The site on this GIY-YIG nuclease family protein from Myroides posed a problem of mixed chemistry. Its aromatic and aliphatic groups, which favor burial, lay among charged and polar groups that are costly to strip of water. A binder had to cover the former while leaving the latter paired or solvated.

Target sequence: MRDKVTDSFIKEHKIDEKLLFNANGLTVGKVKDQMKLEKKLFAFNTTPCKKGGHKLRDRYNHCIMCNTAYITFSKRTLEKGFIYIAGSLKLKMIKVGMTTEDLSVRLSKLNSRKVGGVNDWCLLQSYYVEKANRIELDIHKVLEKYQLSGSKNGTDDTESKELFCCSYLTAKKVADEKINEEGKSHIIDKSAYNFKNLARKL

Starting binder sequence: MSYRELGRRVVEGSRNADEAEDNVFELGADLIGLIHDDGDPELRREVYRAIDIIFAAARIEIREIRREERRRQ

The two are predicted to dock like this:
């Protein structure tokens, strides 16, 4: 049971109940560990904060009622994210990336920044998942043999490490193996993006 | 100081990739404490810029730590 001040704040700031953890009876360290396991962002029934006596904190024990910037930070950093597969016909390459932004914003940035030197990136597939950063790394590990080998010329661009000389189908198969959630298709016909799989080092 | 050197310093002392990631997120959350609801927009922008730089540098190192952890398995 939460006090009325906490309930009013949660309602006012539209904090999803699924993100809330009951801290009653637990030490600060145990609250943090359990929140990580249960994918919770905010804890109620905490010890009162020093400034306002509030009993609602983020995962790192900051009072979110004293400073609402903690709410935005936690959602931006810890909430679910997208894994996406994009393709470039000019490069004949696939990008597998992660974002917590809107996918249309991410796609616009890929093209305006000319990732890989091109501006024709097309969103092909996406998945909305927890631990998107971990899943992205797992997918990149499997696709590593198709990774662009540009580091020889001294280029260590993080985004080029996310570009793969493989087909859309190869990338999707790997993503499907790592992700239990159903994905969303963003265009109907992806056959043009079934590029040749070109593994480096034979 | 390079991004690589910054990233290594940020994750220094962490026992594994999960702990490093959590420590980096905690640092970001701690830095949010510099922002107040009364809204100095210049300070807010500078704090988020600093967090973005720290996270970018740390992400590189955390990914390498995870890669090494996988090789041991």
């Amino acid at each position: 049971m939460r006090d009325k001040v906490t309930d009013s704040f949660i309602k006012e700031h539209k904090i999803d109940e699924k993100l809330l953890f009951n801290a009653n009876g637990l030490t600060v360290g145990k609250v943090k560990d359990q929140m990580k396991l249960e994918k919770k962002l905010f804890a109620f029934n905490t010890t009162p904060c020093k400034k306002g006596g509030h009993k609602l904190r983020d995962r790192y024990n900051h009072c979110i009622m004293c400073n609402t910037a903690y709410i935005t930070f936690s959602k931006r950093t810890l909430e679910k994210g997208f894994i996406y597969i994009a393709g470039s016909l000019k490069l004949k390459m696939i990008k597998v990336g992660m974002t917590t932004e809107d996918l249309s914003v991410r796609l616009s940035k890929l093209n305006s920044r000319k990732v890989g030197g091109v501006n024709d990136w097309c969103l092909l597939q996406s998945y909305y998942v927890e631990k998107a950063n971990r899943i992205e790394l797992d997918i990149h590990k499997v696709l590593e043999k198709y990774q662009l080998s540009g580091s020889k010329n001294g280029t260590d661009d993080t985004e080029s490490k996310e570009l793969f000389c493989c087909s859309y189908l190869t990338a999707k198969k790997v993503a499907d193996e790592k992700i239990n959630e159903e994905g969303k298709s963003h265009i109907i016909d992806k056959s043009a993006y079934n590029f040749k799989n070109l593994a480096r080092k034979l | 100081m390079s991004y690589r050197e910054l990233g290594r310093r940020v994750v220094e002392g962490s026992r594994n990739a999960d702990e490093a990631e959590d420590n980096v997120f905690e640092l970001g959350a701690d830095l949010i404490g510099l922002i107040h609801d009364d809204g100095d927009p210049e300070l807010r922008r500078e704090v988020y810029r600093a967090i973005d730089i720290i996270f970018a540098a740390a992400r590189i190192e955390i990914r390498e730590i995870r890669r090494e952890e996988r090789r041991r398995q």

The starting design, a 73-residue helical minibinder, faced the target mainly with its second and third helices. A script chose the replacements, and each trial was compared with the baseline, the best design up to that point. All structures and outcomes were computed, and none was tested experimentally.

## Trial 1: F55W

F55W strongly underperformed in silico. In the third helix, F55 had rested against target F73, whereas the tryptophan variant could not be placed reliably on the target. The larger indole may not have fitted the space, and phenylalanine was retained.

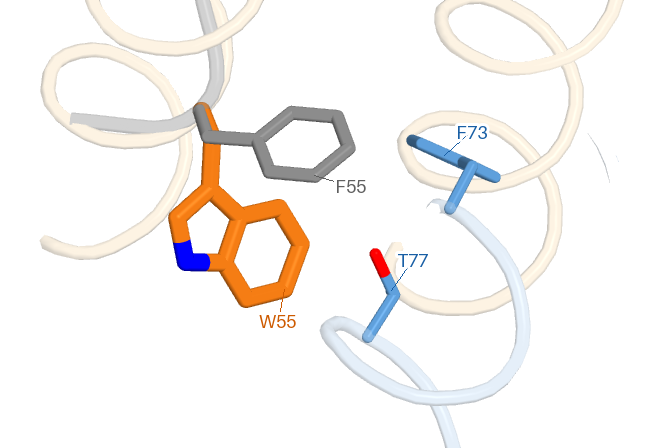
F55W overlaid on the earlier pose near target F73 and T77, with the old side chain gray, the new one orange and target residues blue. The close-ups each come from a single predicted structure, whose polar contacts are dashed; the description keeps to bonds found in a majority of the models.

## Trial 2: D30N

With D30N, computed binding went up, and the variant became the baseline. Both aspartate and asparagine hydrogen-bonded to target H62 from the second helix, although binder D22 lost its salt bridge to target K36. The neutral amide plausibly preserved the histidine bond at a lower desolvation cost than a carboxylate.

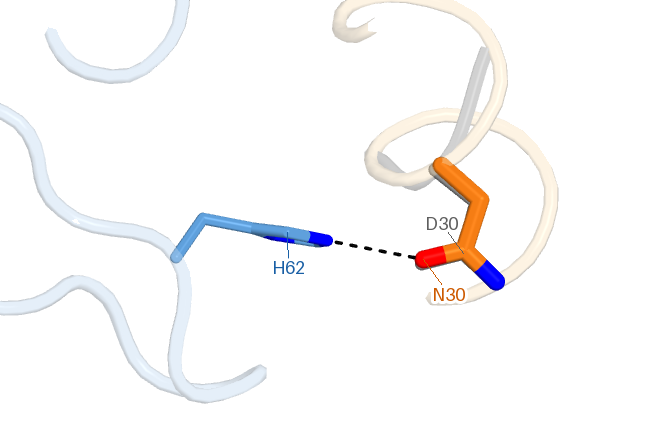
D30N beside target H62, with the old binder overlaid on the new pose.

## Trial 3: E26N and I51L

Together, E26N and I51L were predicted to destabilize the complex severely. Binder E26 had paired with target K32 and leaned on Y60, while I51, in the third helix, had contacted target F73. No dependable pose emerged, so the harm could not be traced to either replacement, and neither was kept.

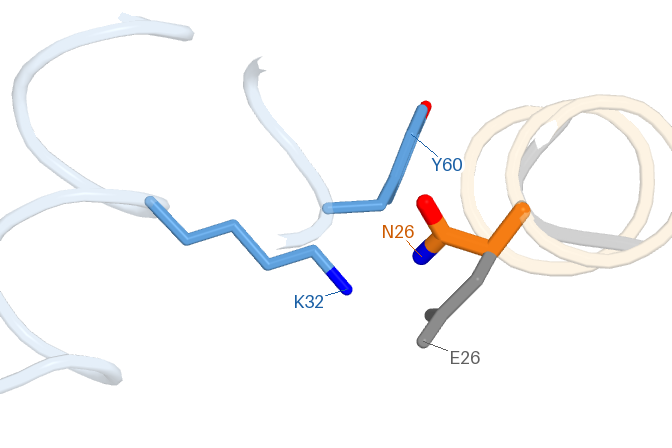
E26N overlaid on the earlier pose near target K32 and Y60.

## Trial 4: R70A

The predicted effect of R70A was strongly negative. Neither arginine nor alanine made a persistent contact with the target from this late position in the third helix, so the contacts offered no explanation. Arginine stayed.

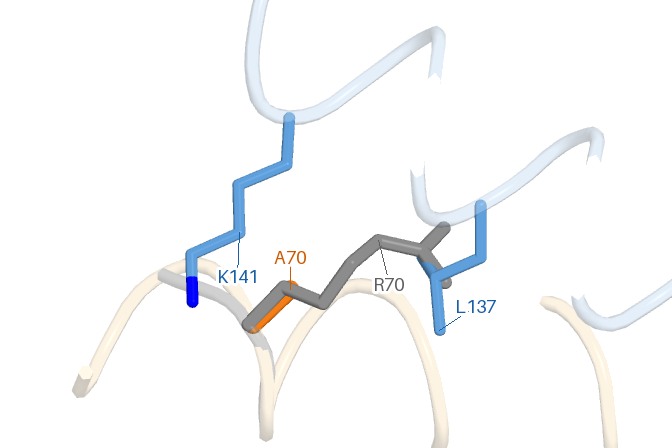
R70A near target L137 and K141, with the old binder overlaid on the new pose.

## Trial 5: A29S and R66W

The combination of A29S and R66W outperformed the baseline in silico, and both were carried forward. In the second helix, S29 preserved alanine's contacts with target Y60 and F73 and added hydrogen bonds to D58 and H62. In the third, R66 had touched target N180, whereas W66 lay against N133, R134 and L137. The pose shifted, and binder D18 gained a salt bridge to target R134. A small hydroxyl reaching polar partners and a broad ring covering a leucine were both plausible benefits, but their contributions could not be separated.

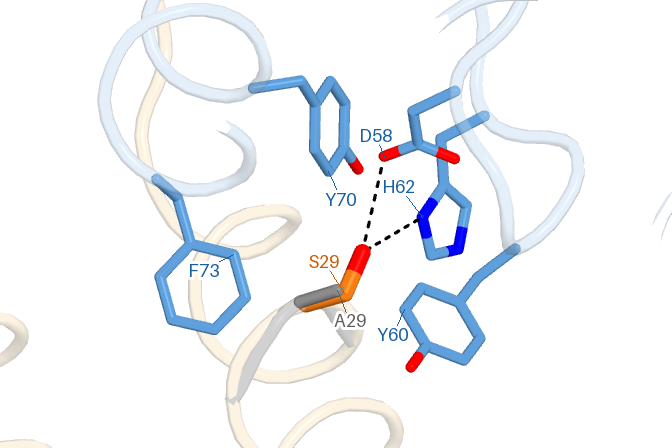
A29S among target D58, Y60, H62, Y70 and F73, with the old binder overlaid on the new pose.

## Trial 6: F25A and N30R

F25A with N30R was expected to hurt binding and was discarded. From the second helix, F25 had spanned target Y60, F73, R76 and T77, but alanine reached only Y60. Binder R30 merely grazed target H62, where asparagine had formed a hydrogen bond. Either the lost nonpolar coverage or the overlong arginine could have been responsible.

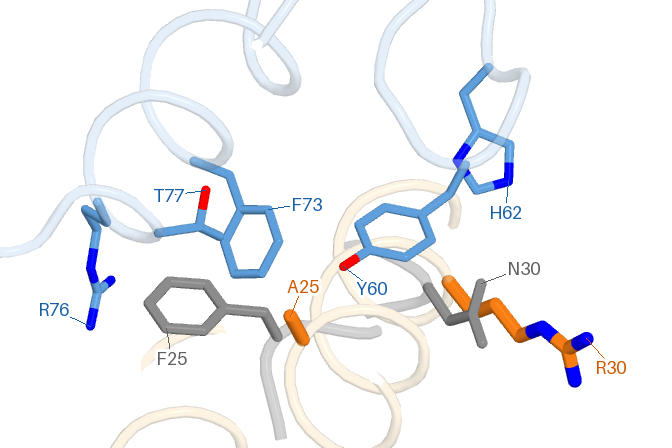
F25A and N30R with target Y60, H62, F73, R76 and T77.

## Trial 7: I35E

Computed binding went down with I35E, which was dropped. Binder I35, in the loop after the second helix, had made a backbone hydrogen bond to target N67, while glutamate only brushed N67 and A69. Binder I32 and D37 also lost their bonds to target N67 and T68, respectively. Since backbone bonds need no particular side chain, isoleucine probably served by holding the loop in shape.

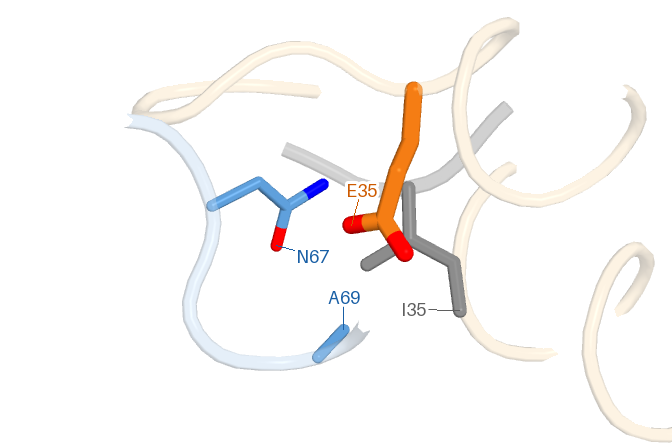
I35E next to target N67 and A69.

## Trial 8: E21M and G33Q

A variant carrying E21M and G33Q, both in the second helix, underperformed by a wide margin in silico and was set aside. Methionine gave up the salt bridge from E21 to target R134 and found no other partner. Glutamine contacted and hydrogen-bonded to target H62, whereas glycine had only skimmed N67 and Y70. The new bond evidently did not offset the lost charge pair, possible crowding at position 33, or both.

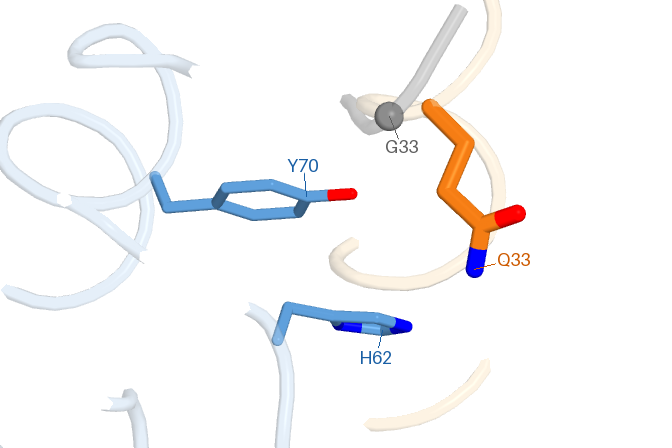
G33Q near target H62 and Y70, with the old binder overlaid on the new pose.

## Trial 9: E21D and E26D

For E21D and E26D together, the predicted effect was negative, and both glutamates remained. The salt bridges to target R134 and K32 disappeared, as did the bond from binder S29 to target D58, although D26 still touched Y60. Aspartate carries the same charge on a shorter chain, which suggested that reach mattered in at least one position.

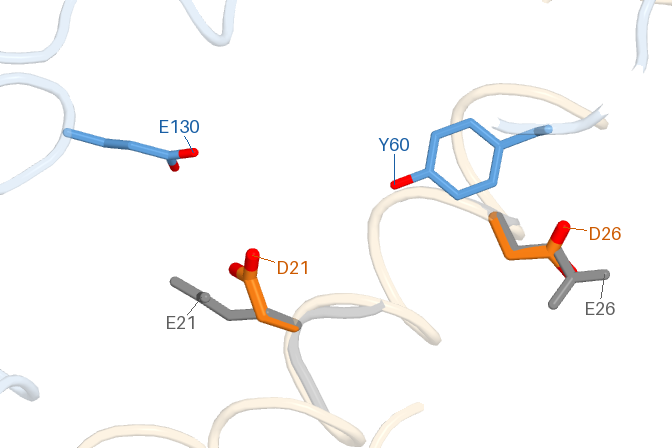
E26D and E21D with target Y60 and E130, with the old binder overlaid on the new pose.

## Trial 10: D22N and R67H

D22N and R67H were jointly predicted to destabilize the complex and were not adopted. In this baseline, the second helix's D22 had paired with target K32 and K36 and hydrogen-bonded to Y60, but asparagine made only glancing contact with them. In the third helix, H67 removed an arginine's unfavorable proximity to target K161, yet binder R63 lost its salt bridge to target E136 and W66 left L137. Neutralizing an acid between lysines was a likely cost, though it was not isolated.

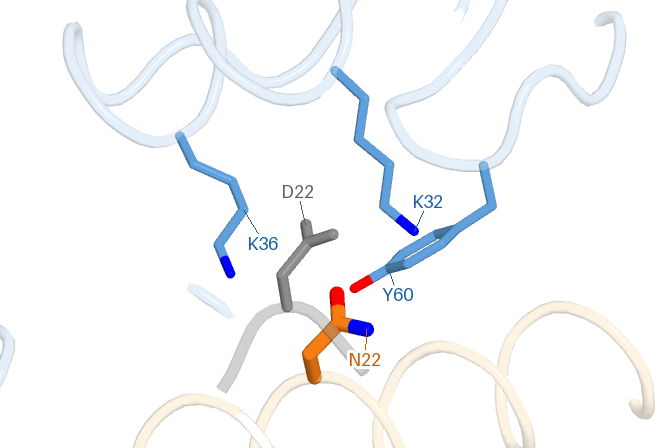
D22N with target K32, K36 and Y60.

## Trial 11: D22S and F25Y

Computed binding fell sharply with D22S and F25Y, so the baseline stood. Serine lost the aspartate's salt bridges and its hydrogen bond to target Y60. In a shifted pose, tyrosine kept Y60 but traded target F73, R76 and T77 for L78, E130 and K131, hydrogen-bonding to E130. The missing charge and the added hydroxyl may each have disturbed how the second helix sat.

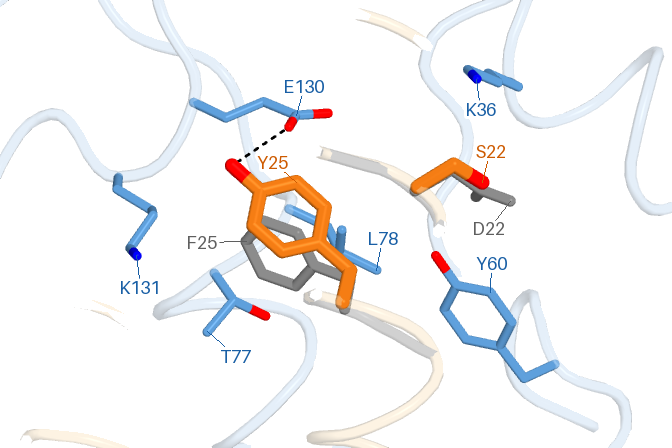
F25Y and D22S with target K36, Y60, T77, L78, E130 and K131, with the old binder overlaid on the new pose.

## Trial 12: E26N

On its own, E26N left computed binding essentially unchanged and was not kept. Asparagine still touched target Y60 but lost the salt bridge to K32. Bonds from binder S29 to target D58 and from N30 to H62 also lapsed, while W66 gained one to the target R134 backbone. The salt bridge thus seemed dispensable. This cast suspicion on I51L in trial 3, although the baseline had since changed.

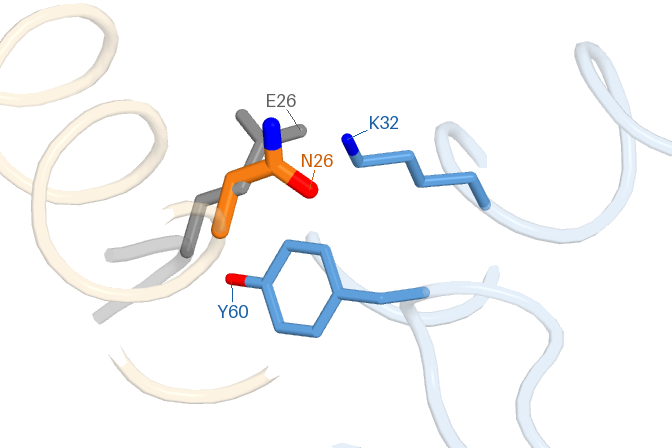
E26N with target K32 and Y60.

## Trial 13: R4E and E61L

R4E combined with E61L was expected to help binding, and the pair entered the baseline. Neither position, in the first and third helices respectively, contacted the target consistently before or after. Elsewhere, binder R59 gained a salt bridge to target E79, F25 exchanged target F73 for E79, and D37 lost its bonds to target T68. The contacts did not clearly account for the gain, which may have arisen within the binder's own fold.

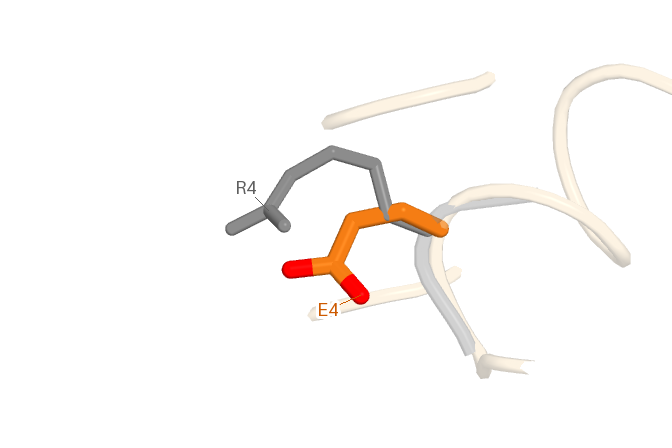
R4E, with the old binder overlaid on the new pose and no target residue close enough to be drawn.

## Trial 14: D37W

D37W underperformed in silico and was rejected. The loop aspartate had by then only lightly touched target C66, N67 and T68. Tryptophan found no lasting contact, and the pairing of binder R59 with target E79 was lost. This polar edge apparently offered no pocket for a large ring.

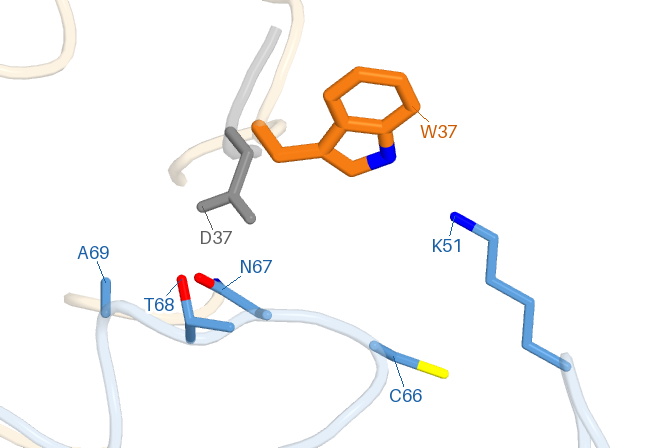
D37W near target K51, C66, N67, T68 and A69.

## Trial 15: F25E and S29A

F25E and S29A had a large negative predicted effect and were discarded. Glutamate kept target Y60 and paired with R76 but lost T77 and E79, while binder D52 lost its own salt bridge to R76. Alanine retained the contacts with target Y60 and F73 but could not hydrogen-bond to D58 or H62. The variant seemed to have exchanged one partner of R76 for another while surrendering both a ring and a hydroxyl.

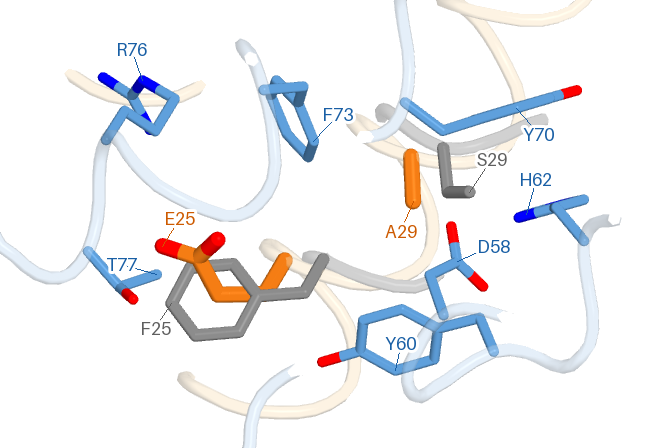
F25E and S29A with target D58, Y60, H62, Y70, F73, R76 and T77.

## Trial 16: E26I

E26I was predicted to destabilize the complex and was not retained. Like asparagine, isoleucine kept target Y60 and lost the salt bridge to K32, so that loss alone was an unlikely explanation. Here, however, binder D22 also let go of target K32 and Y60 and paired with K36 instead. A branched, nonpolar side chain may have disrupted this polar cluster.

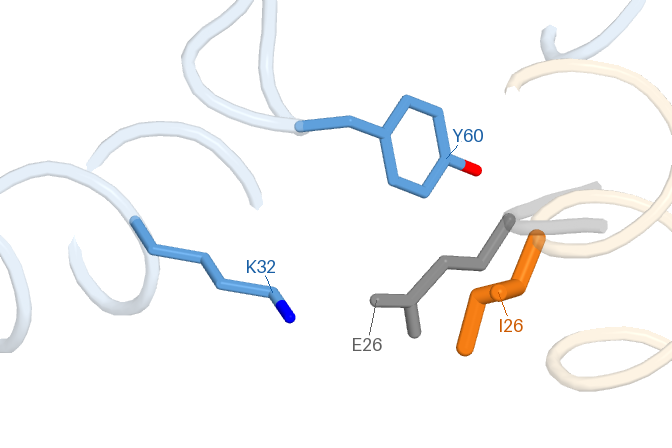
E26I with target K32 and Y60.

## The resulting design

The best design came from trial 13 and carried R4E, A29S, D30N, E61L and R66W. It far outperformed the starting design in silico, and its interface was predicted with confidence.

Final binder sequence: MSYEELGRRVVEGSRNADEAEDNVFELGSNLIGLIHDDGDPELRREVYRAIDIIFAAARILIREIWREERRRQ

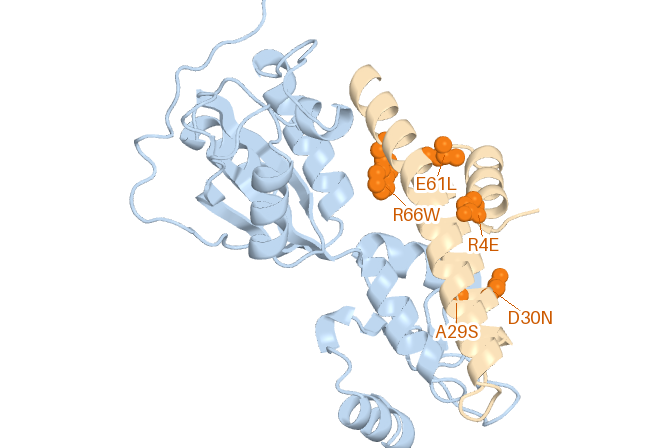
The final complex, with the target pale blue, the binder pale orange and side chains differing from the start as orange spheres.

The predictions favored a nonpolar center, with binder F25, I32, I51 and F55 covering the target surface around Y60, Y70, F73 and T77. Beside it, they favored small, neutral hydrogen-bonding side chains, with S29 facing target D58 and H62 and N30 facing H62. Binder G33 and I35 supplied backbone bonds to target Y70 and N67.

At the rim, the favored design set the acids D18, E21 and D22 against target R134, K131 and K32, while position 26 accepted glutamate or asparagine. Along the third helix, D52, R59 and R63 paired with target R76, E79 and E136, and W66 covered L137. Binder R70 now touched target L137 and K141 and paired with D138, which may bear on its earlier sensitivity.

Single replacements argued against tryptophan at binder positions 55 and 37, glutamate at 35, isoleucine at 26 and alanine at 70. Less certainly, because the evidence came from paired replacements, the predictions favored keeping phenylalanine at 25, isoleucine at 51, glycine at 33, and the length and charge of the acids at 21 and 22.